# Mutating a minibinder against bacterial GDP-mannose pyrophosphatase

The target is a bacterial GDP-mannose pyrophosphatase.

Target sequence: MATINHKRTLHHGRVFEFTVENVHLDNDVTIDLEIIRHPGASAVVPITEEGAVILIKQYRHAVANYIWEIPAGTFDGKEDPLACARRELIEETGFAARRWQRLGAVTPVPGYSDERIHLFMARDLTPAKQRLDHDEILQVHTIAFDQVMEMIFDGQIEDAKTIAGILLAMKRRDS

Starting binder: RRKYMSREEMYKKMIAHVEGFEEVYSEDDYEPFDEDNLDENIAREMRLLFEEYADEETIKELSEKAIEIVRSRQ

The two are predicted to dock like this:
């Protein structure tokens, strides 16, 4: 187990904190690590009655492109992961869901962030009102499950939490 | 101008949605959560579901009932 000798926050962002942490590692190395401290997030694999997946195609400045994603969002303060998942589904897609299952969690970038994304599957979808933030640019798509799998395997879908969520959902829908 | 939904329909819809909390909360690997934050989250969801149909007083009533149901099933 490493120990933190001291920690300095370089930036308090809207979403995360950027820190430099001086750590003593179990191999006796002392080093400064650049770390993003993240509040956590949830993501949802929404499945229609016909078995299709609701995906969003969202513009992401960090990669300067539109990316295929399952609906997801960062916690508002200290937020229950399921409550976050339910809220983000409605806000981003305009669908609510009545049946929910936990799929697990992923650490998307452990090399420099403690971000943890909680994954859920949602079924029994009902209409609700979409409420996008003013800085969100996305389109909502309903895509057959088999086509989503093809998009993963041919590289059209590259978002890690989306790939993990879809594969986990495939396993759970069969049980 | 609000869309129409009867009070009975709103209660039935609310009940159907809060049942999804129990399905997840009963799983062994789901970590316990802060009770105070839970109530705020439930109230926010009720607003998202019903703001097109109901005034503020009705949304508050549905939220209080939803919170009661979720807490009684924990």
């Amino acid at each position: 187990m490493a120990t933190i000798n001291h920690k300095r926050t370089l930036h308090h962002g809207r979403v995360f904190e950027f820190t430099v942490e001086n750590v003593h590692l179990d191999n006796d190395v002392t080093i400064d690590l650049e770390i993003i401290r993240h509040p956590g997030a949830s993501a949802v694999v929404p499945i229609t009655e016909e078995g299709a997946v609701i995906l969003i195609k969202q513009y992401r400045h960090a990669v300067a492109n539109y990316i295929w994603e399952i609906p997801a969002g960062t916690f508002d303060g200290k937020e229950d992961p399921l409550a976050c998942a339910r809220r983000e589904l409605i806000e981003e897609t305009g669908f609510a869901a009545r049946r929910w299952q936990r799929l697990g969690a992923v650490t998307p970038v452990p090399g420099y962030s403690d971000e943890r994304i909680h994954l859920f599957m949602a079924r029994d979808l009902t209409p609700a009102k979409q409420r996008l933030d003013h800085d969100e640019i996305l389109q909502v798509h309903t895509i057959a499950f088999d086509q989503v799998m093809e998009m993963i395997f041919d590289g059209q879908i590259e978002d890690a939490k989306t790939i993990a969520g879809i594969l986990l959902a495939m396993k759970r829908r069969d049980s | 101008r609000r869309k129409y939904m009867s009070r009975e329909e709103m209660y039935k819809k609310m009940i159907a949605h809060v049942e999804g909390f129990e399905e997840v909360y009963s799983e062994d690997d789901y970590e316990p959560f802060d009770e105070d934050n839970l109530d705020e989250n439930i109230a926010r969801e009720m607003r998202l579901l019903f703001e097109e149909y109901a005034d503020e007083e009705t949304i508050k009533e549905l939220s209080e009932k939803a919170i009661e149901i979720v807490r009684s099933r924990q």

All structures and effects described here were computed from predicted complexes, and none was measured.

Step 1. The mutations Y30R and R44N were predicted to destabilize the complex severely, and the parent sequence was kept. Binder loop residue Tyr30 had hydrogen-bonded to the target's Asp80 and Leu82 backbone while resting against Arg102 and Phe120. Binder Arg44, in helix 2, had formed salt bridges with target Asp76 and Glu79. The variant could not be placed reliably, perhaps because it put a positive charge near Arg102, removed one from the acidic patch, or both.

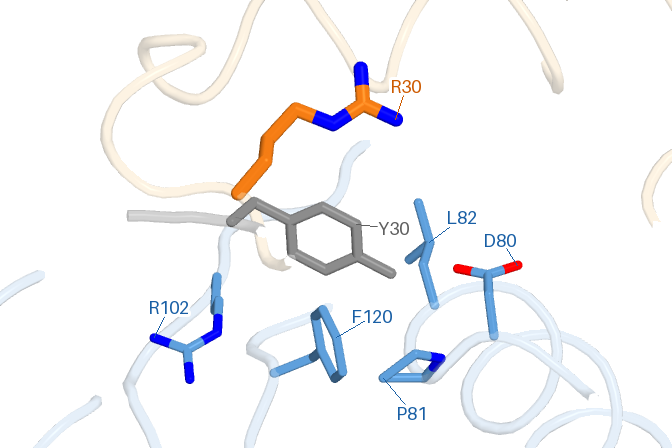
Y30R beside target Asp80, Leu82, Arg102 and Phe120, with the old side chain gray, the new one orange and target residues blue. In every panel, a dashed line is a polar contact in that particular model; the discussion ignores those that don't recur across predictions.

Step 2. E27S with E52H was computed to be favorable and became the parent sequence. Both binder positions lay in loops. Glu27 had only grazed target Gln101 and Arg102, and Ser27 made no lasting contact, while His52 lay against target Lys129 as Glu52 had. Elsewhere, binder Arg44 gained a salt bridge to Glu91 and binder Asp29 lost one to Arg102. These contacts do not clearly explain the gain.

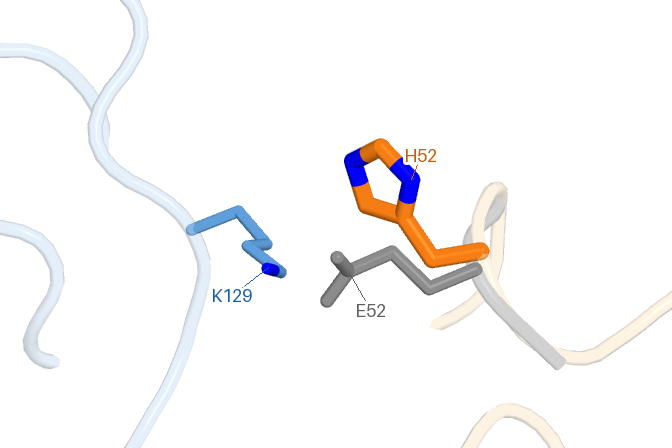
E52H next to target Lys129.

Step 3. D34N and E45N together were predicted to be highly damaging and were discarded. Binder Asp34, in a loop, had paired with target Lys78, and binder Glu45, in helix 2, with target Arg86. Asparagine can form hydrogen bonds but has no charge, so the loss of either salt bridge might explain why no dependable binding mode emerged.

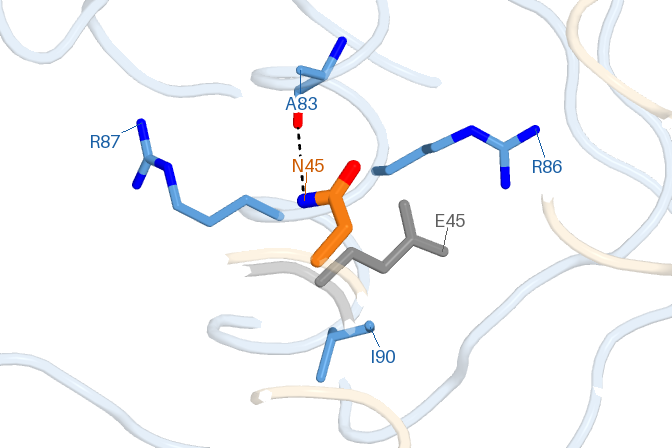
E45N near target Ala83, Arg86, Arg87 and Ile90.

Step 4. Combining F21H with R44Y was computed to be very unfavorable, so the parent sequence stood. Binder Phe21, in helix 1, had leaned on target Leu82 and Arg86, a surface that plausibly suits a nonpolar ring better than the smaller, polar histidine. Tyrosine could not reproduce the salt bridges from binder Arg44 to target Asp76 and Glu91. The variant's position remained uncertain.

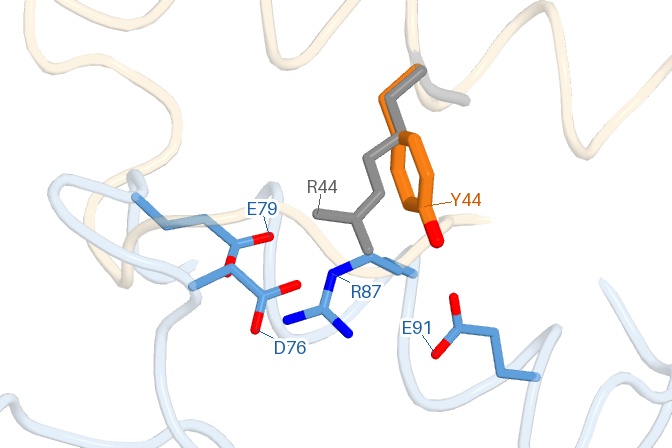
R44Y, overlaid on the parent pose, with target Asp76, Glu79, Arg87 and Glu91.

Step 5. The pair P32G and E45L was predicted to destabilize the complex greatly and was dropped. Binder Pro32 had made only marginal contact with target Asp80, but glycine may have loosened its loop. Leucine offered nonpolar bulk in place of binder Glu45, with no charge to meet target Arg86. Either change could account for the lack of a well-defined complex.

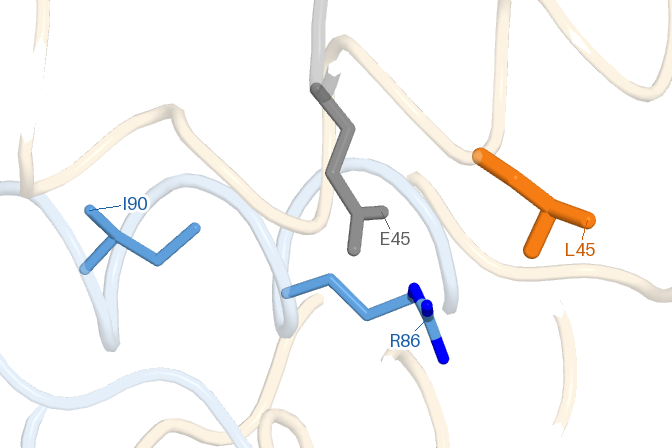
E45L, overlaid on the parent pose, beside target Arg86 and Ile90.

Step 6. F21Y with E45D was predicted to be strongly damaging and was not retained. Both mutations were conservative: one added a hydroxyl to the binder ring facing target Leu82 and Arg86, and the other shortened the acid paired with Arg86 by a methylene group. Even so, the model found no convincing placement, suggesting that at least one site needed a precise fit.

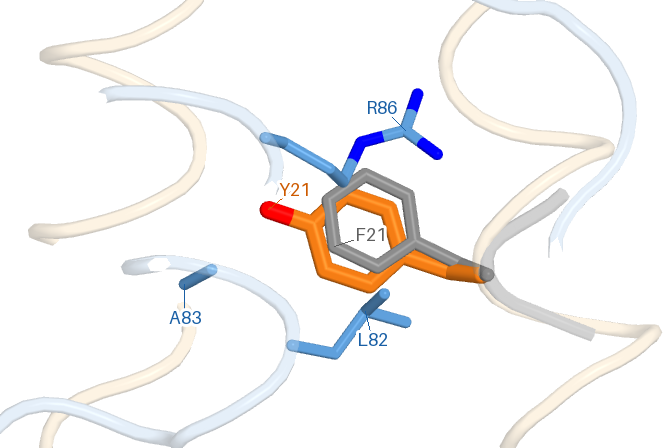
F21Y beside target Leu82, Ala83 and Arg86.

Step 7. For F21D and D34L, the computed effect was very unfavorable, and the parent sequence remained. Aspartate replaced the binder ring covering target Leu82 with a small charged group, while leucine removed the binder charge that had met target Lys78. Each plausibly mismatched its surroundings, although without a reliable structure neither could be singled out.

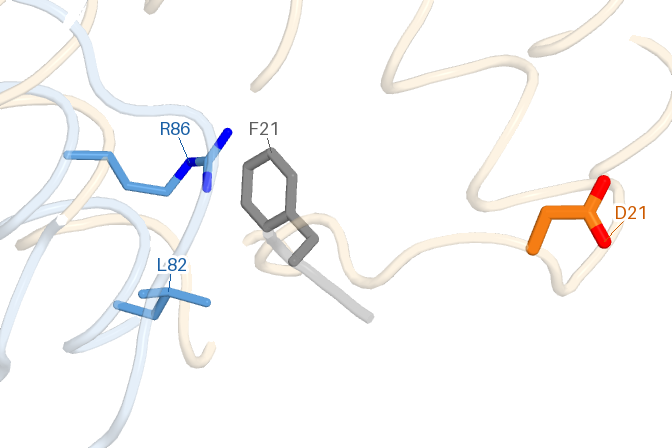
F21D, overlaid on the parent pose, with target Leu82 and Arg86.

Step 8. E23W plus L48V was predicted to destabilize the complex markedly and was rejected. Binder Glu23, in helix 1, had formed a salt bridge with target Arg99 and a hydrogen bond to the Trp100 backbone. Binder Leu48, in helix 2, had nestled against target Arg87, Ile90 and Glu91. The variant's orientation was unresolved. Tryptophan gave up the charge, while valine, shorter and less suited to helices, may have fallen short of the target.

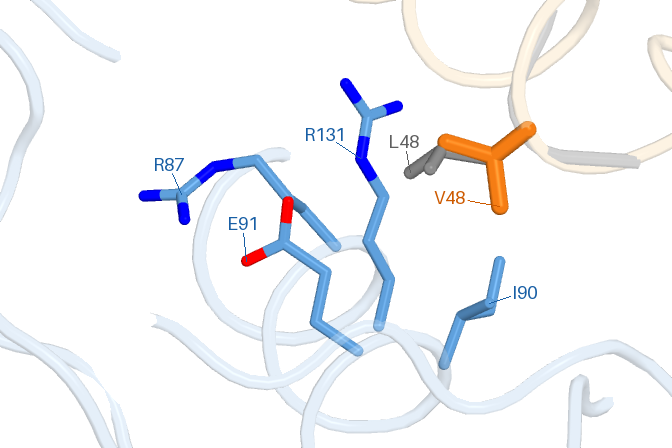
L48V, overlaid on the parent pose, near target Arg87, Ile90, Glu91 and Arg131.

Step 9. E23R and F33Y were jointly computed to be highly unfavorable, leaving the parent sequence unchanged. The first reversed the binder charge facing target Arg99, which could turn attraction into repulsion. The second added a hydroxyl to a binder loop ring that had contacted target Phe75 and Pro81. No trustworthy complex was obtained, and this step alone could not separate the two effects.

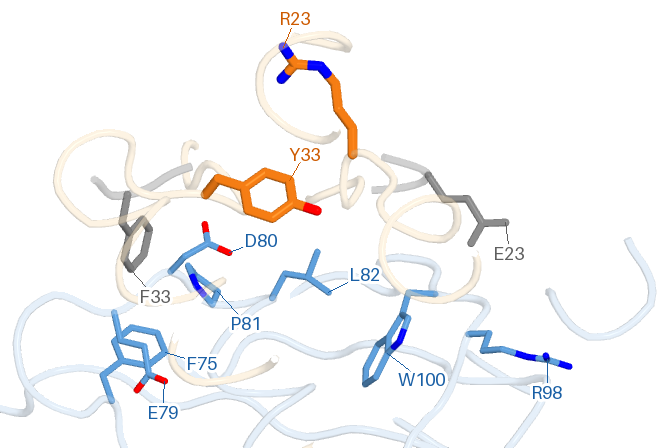
F33Y and E23R, overlaid on the parent pose, with target residues including Phe75, Pro81, Arg98 and Trp100.

Step 10. A16E with E22V, both in helix 1, was predicted to be advantageous and was carried forward. Binder Ala16 had simply rested against target Arg98, whereas Glu16 kept that contact and added a salt bridge. Position 22 had no persistent target contact before or after. Binder Phe21 also gained packing with Ala83 and binder Tyr30 with Leu82, while binder Glu23 lost its packing against Arg99. The new charge pair was a plausible source of the gain, though it was not tested alone.

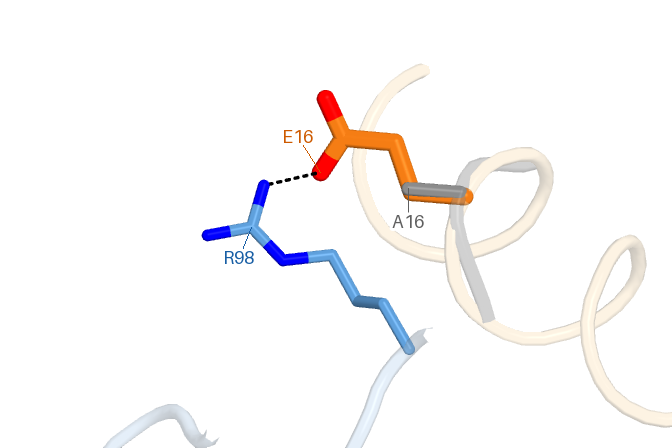
A16E beside target Arg98.

Step 11. F21Y paired with L48G was predicted to be severely damaging and was set aside. The tyrosine hydroxyl entered a site where binder Phe21 had fitted against target Leu82, Ala83 and Arg86. Glycine removed the side chain covering target Arg87 and Ile90 and may also have weakened helix 2. As in step 6, the binder had no settled placement, but the second mutation again prevented a verdict on tyrosine itself.

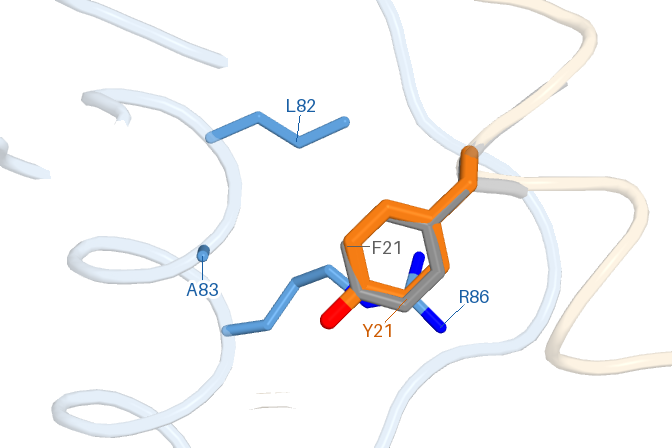
F21Y with target Leu82, Ala83 and Arg86.

Step 12. H17V and V24I, both in helix 1, were computed to be strongly unfavorable and were not adopted. Binder His17 had packed along target Ala96, Ala97 and Arg98, hydrogen-bonded to the Ala97 backbone, and used its own backbone to bond to Arg86. Val17 merely brushed Arg86. Binder Ile24 preserved valine's contacts with target Leu82, Trp100 and Gln101 and also reached Phe120. Other contacts shifted, including loss of the salt bridge from binder Arg44 to Asp76, but losing the histidine's interactions seemed the likeliest cause.

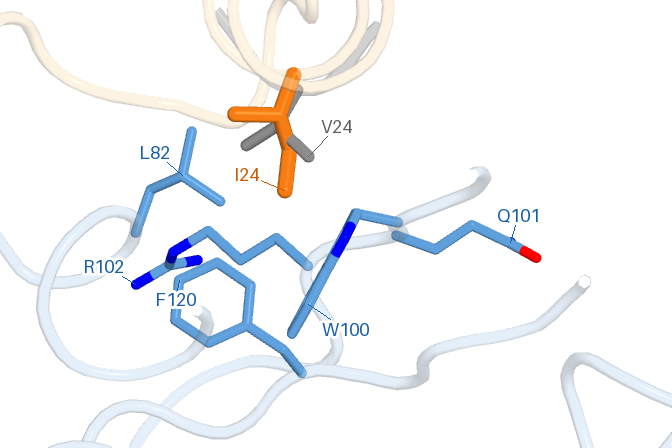
V24I among target Leu82, Trp100, Gln101, Arg102 and Phe120.

Step 13. A large destabilization of the complex was predicted for V24E with R44K, and the parent sequence was kept. Glutamate brought charge into the largely nonpolar site that binder Val24 had occupied beside target Leu82 and Trp100. Lysine retained the charge of binder Arg44, then paired with target Asp76, but lacked its reach and broad guanidinium group. The variant had no clear binding mode to distinguish these explanations.

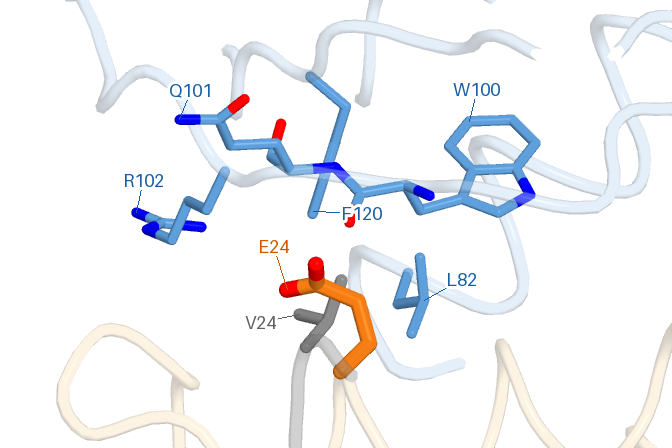
V24E near target Leu82, Trp100, Gln101, Arg102 and Phe120.

Step 14. V24K with Y25A was predicted to be very damaging and was discarded. Lysine placed the opposite charge in the same nonpolar site. Alanine removed binder Tyr25, in helix 1, which had hydrogen-bonded to target Asp80 and lain against Asp80 and Leu82. The model again could not position the binder with certainty. Together with step 13, this hinted that position 24 disfavored either charge.

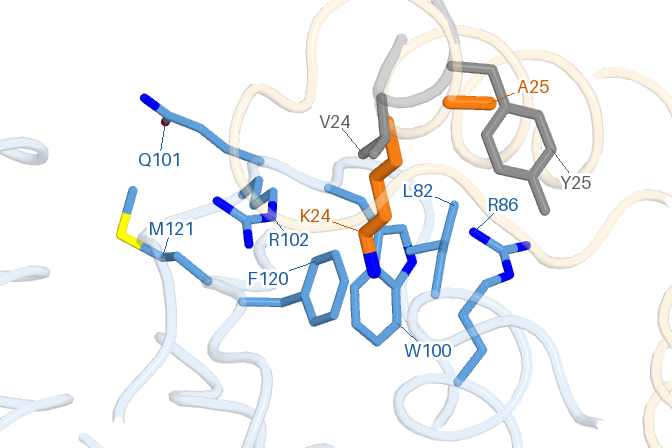
V24K and Y25A, overlaid on the parent pose, with target residues including Leu82, Trp100 and Phe120.

Step 15. Y25H and F33Y were predicted to stabilize the complex and entered the parent sequence. Binder His25 kept the hydrogen bond to target Asp80 without tyrosine's packing, and Tyr33 only skimmed Asp80 and Pro81, where Phe33 had sat against Asp80. The gain may have been indirect: binder Asn41 picked up contact with Glu79 and a hydrogen bond to the Asp80 backbone, and binder Leu48 reached Glu91, although binder Tyr30 left Arg102. The acceptance of Tyr33 here pointed to E23R as the likelier problem in step 9, though the parent sequence had since changed.

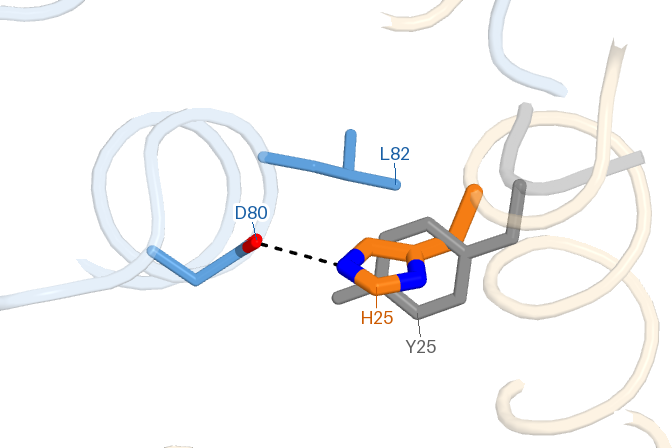
Y25H beside target Asp80 and Leu82.

Step 16. H17I with E45N was computed to be highly unfavorable and was dropped. Isoleucine could not supply the side-chain hydrogen bond from binder His17 to the target's Ala97 backbone, and asparagine could not replace the salt bridge from binder Glu45 to Arg86. Both original residues had engaged Arg86, so its neighborhood was probably disturbed twice over. No credible arrangement was found.

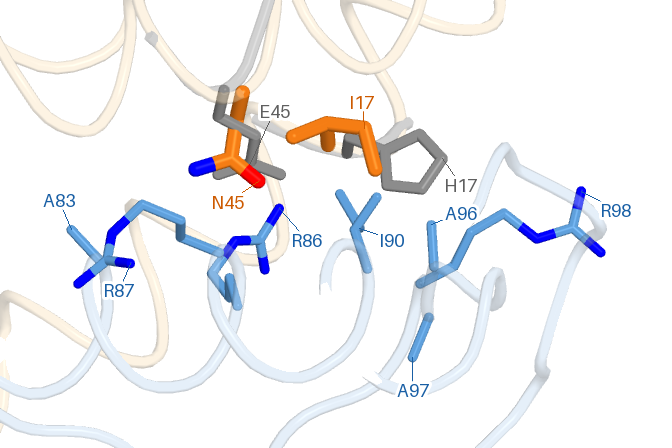
H17I and E45N, overlaid on the parent pose, with target residues including Arg86, Ala96, Ala97 and Arg98.

Step 17. G20Q and N37R were predicted to destabilize the complex substantially and were rejected. Binder Gly20, in helix 1, had made little contact, whereas Gln20 pressed against target Arg98, Arg99 and Trp100. In the loop, binder Arg37 lay against the like-charged target Lys78, which Asn37 had only grazed. Despite some new contacts, binder Glu16 lost its packing on Arg98, His17 its bond to Ala97, and Arg44 its salt bridge to Glu91. Crowding at position 20 or repulsion at position 37 may have displaced them.

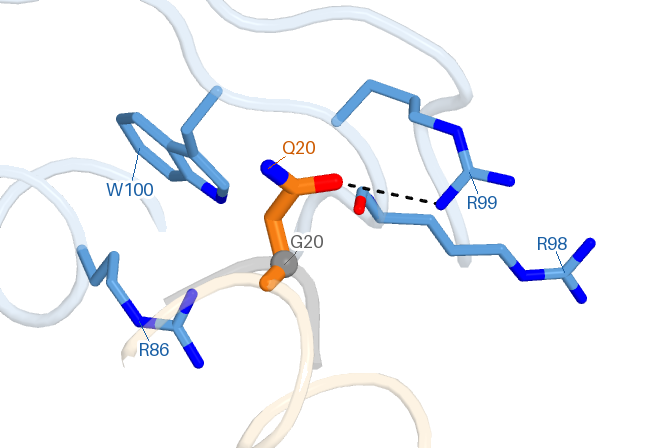
G20Q near target Arg86, Arg98, Arg99 and Trp100.

The best design was the product of step 15, carrying A16E, E22V, Y25H, E27S, F33Y and E52H. It was computed to be far more favorable than the starting binder, and its interface was predicted with confidence.

Final binder: RRKYMSREEMYKKMIEHVEGFVEVHSSDDYEPYDEDNLDENIAREMRLLFEHYADEETIKELSEKAIEIVRSRQ

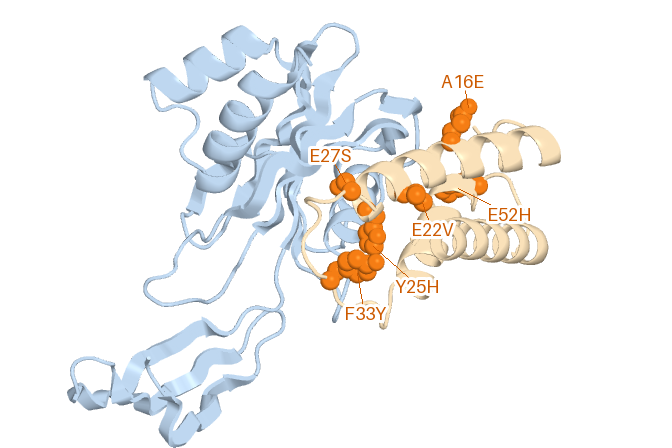
The final complex, with the target pale blue, the binder pale orange and side chains that differ from the start as orange spheres.

Because mutations came in pairs, the preferences of single positions remain inferences. The predictions favor nonpolar binder residues over the target helix and adjacent strands: Phe21 on Leu82, Ala83 and Arg86, Val24 on Leu82 and Trp100, and Leu48 on Arg87, Ile90 and Glu91. They also favor hydrogen-bonding rings, with binder His17 at the Ala97 backbone and His25 and Tyr30 at Asp80. Complementary charges surround this core: binder Glu16 meets Arg98, Asp34 meets Lys78, Glu45 meets Arg86, and Arg44 meets Asp76 and Glu91.

The predictions argue against charge at binder position 24, aliphatic residues at 17, smaller residues at 48, and removing the acid at 23 or 34. They also suggest caution with bulk at 20 and positive charge at 30 or 37. Every variant that replaced Phe21, Arg44 or Glu45, even conservatively, was computed to be much less favorable, so those side chains are best preserved.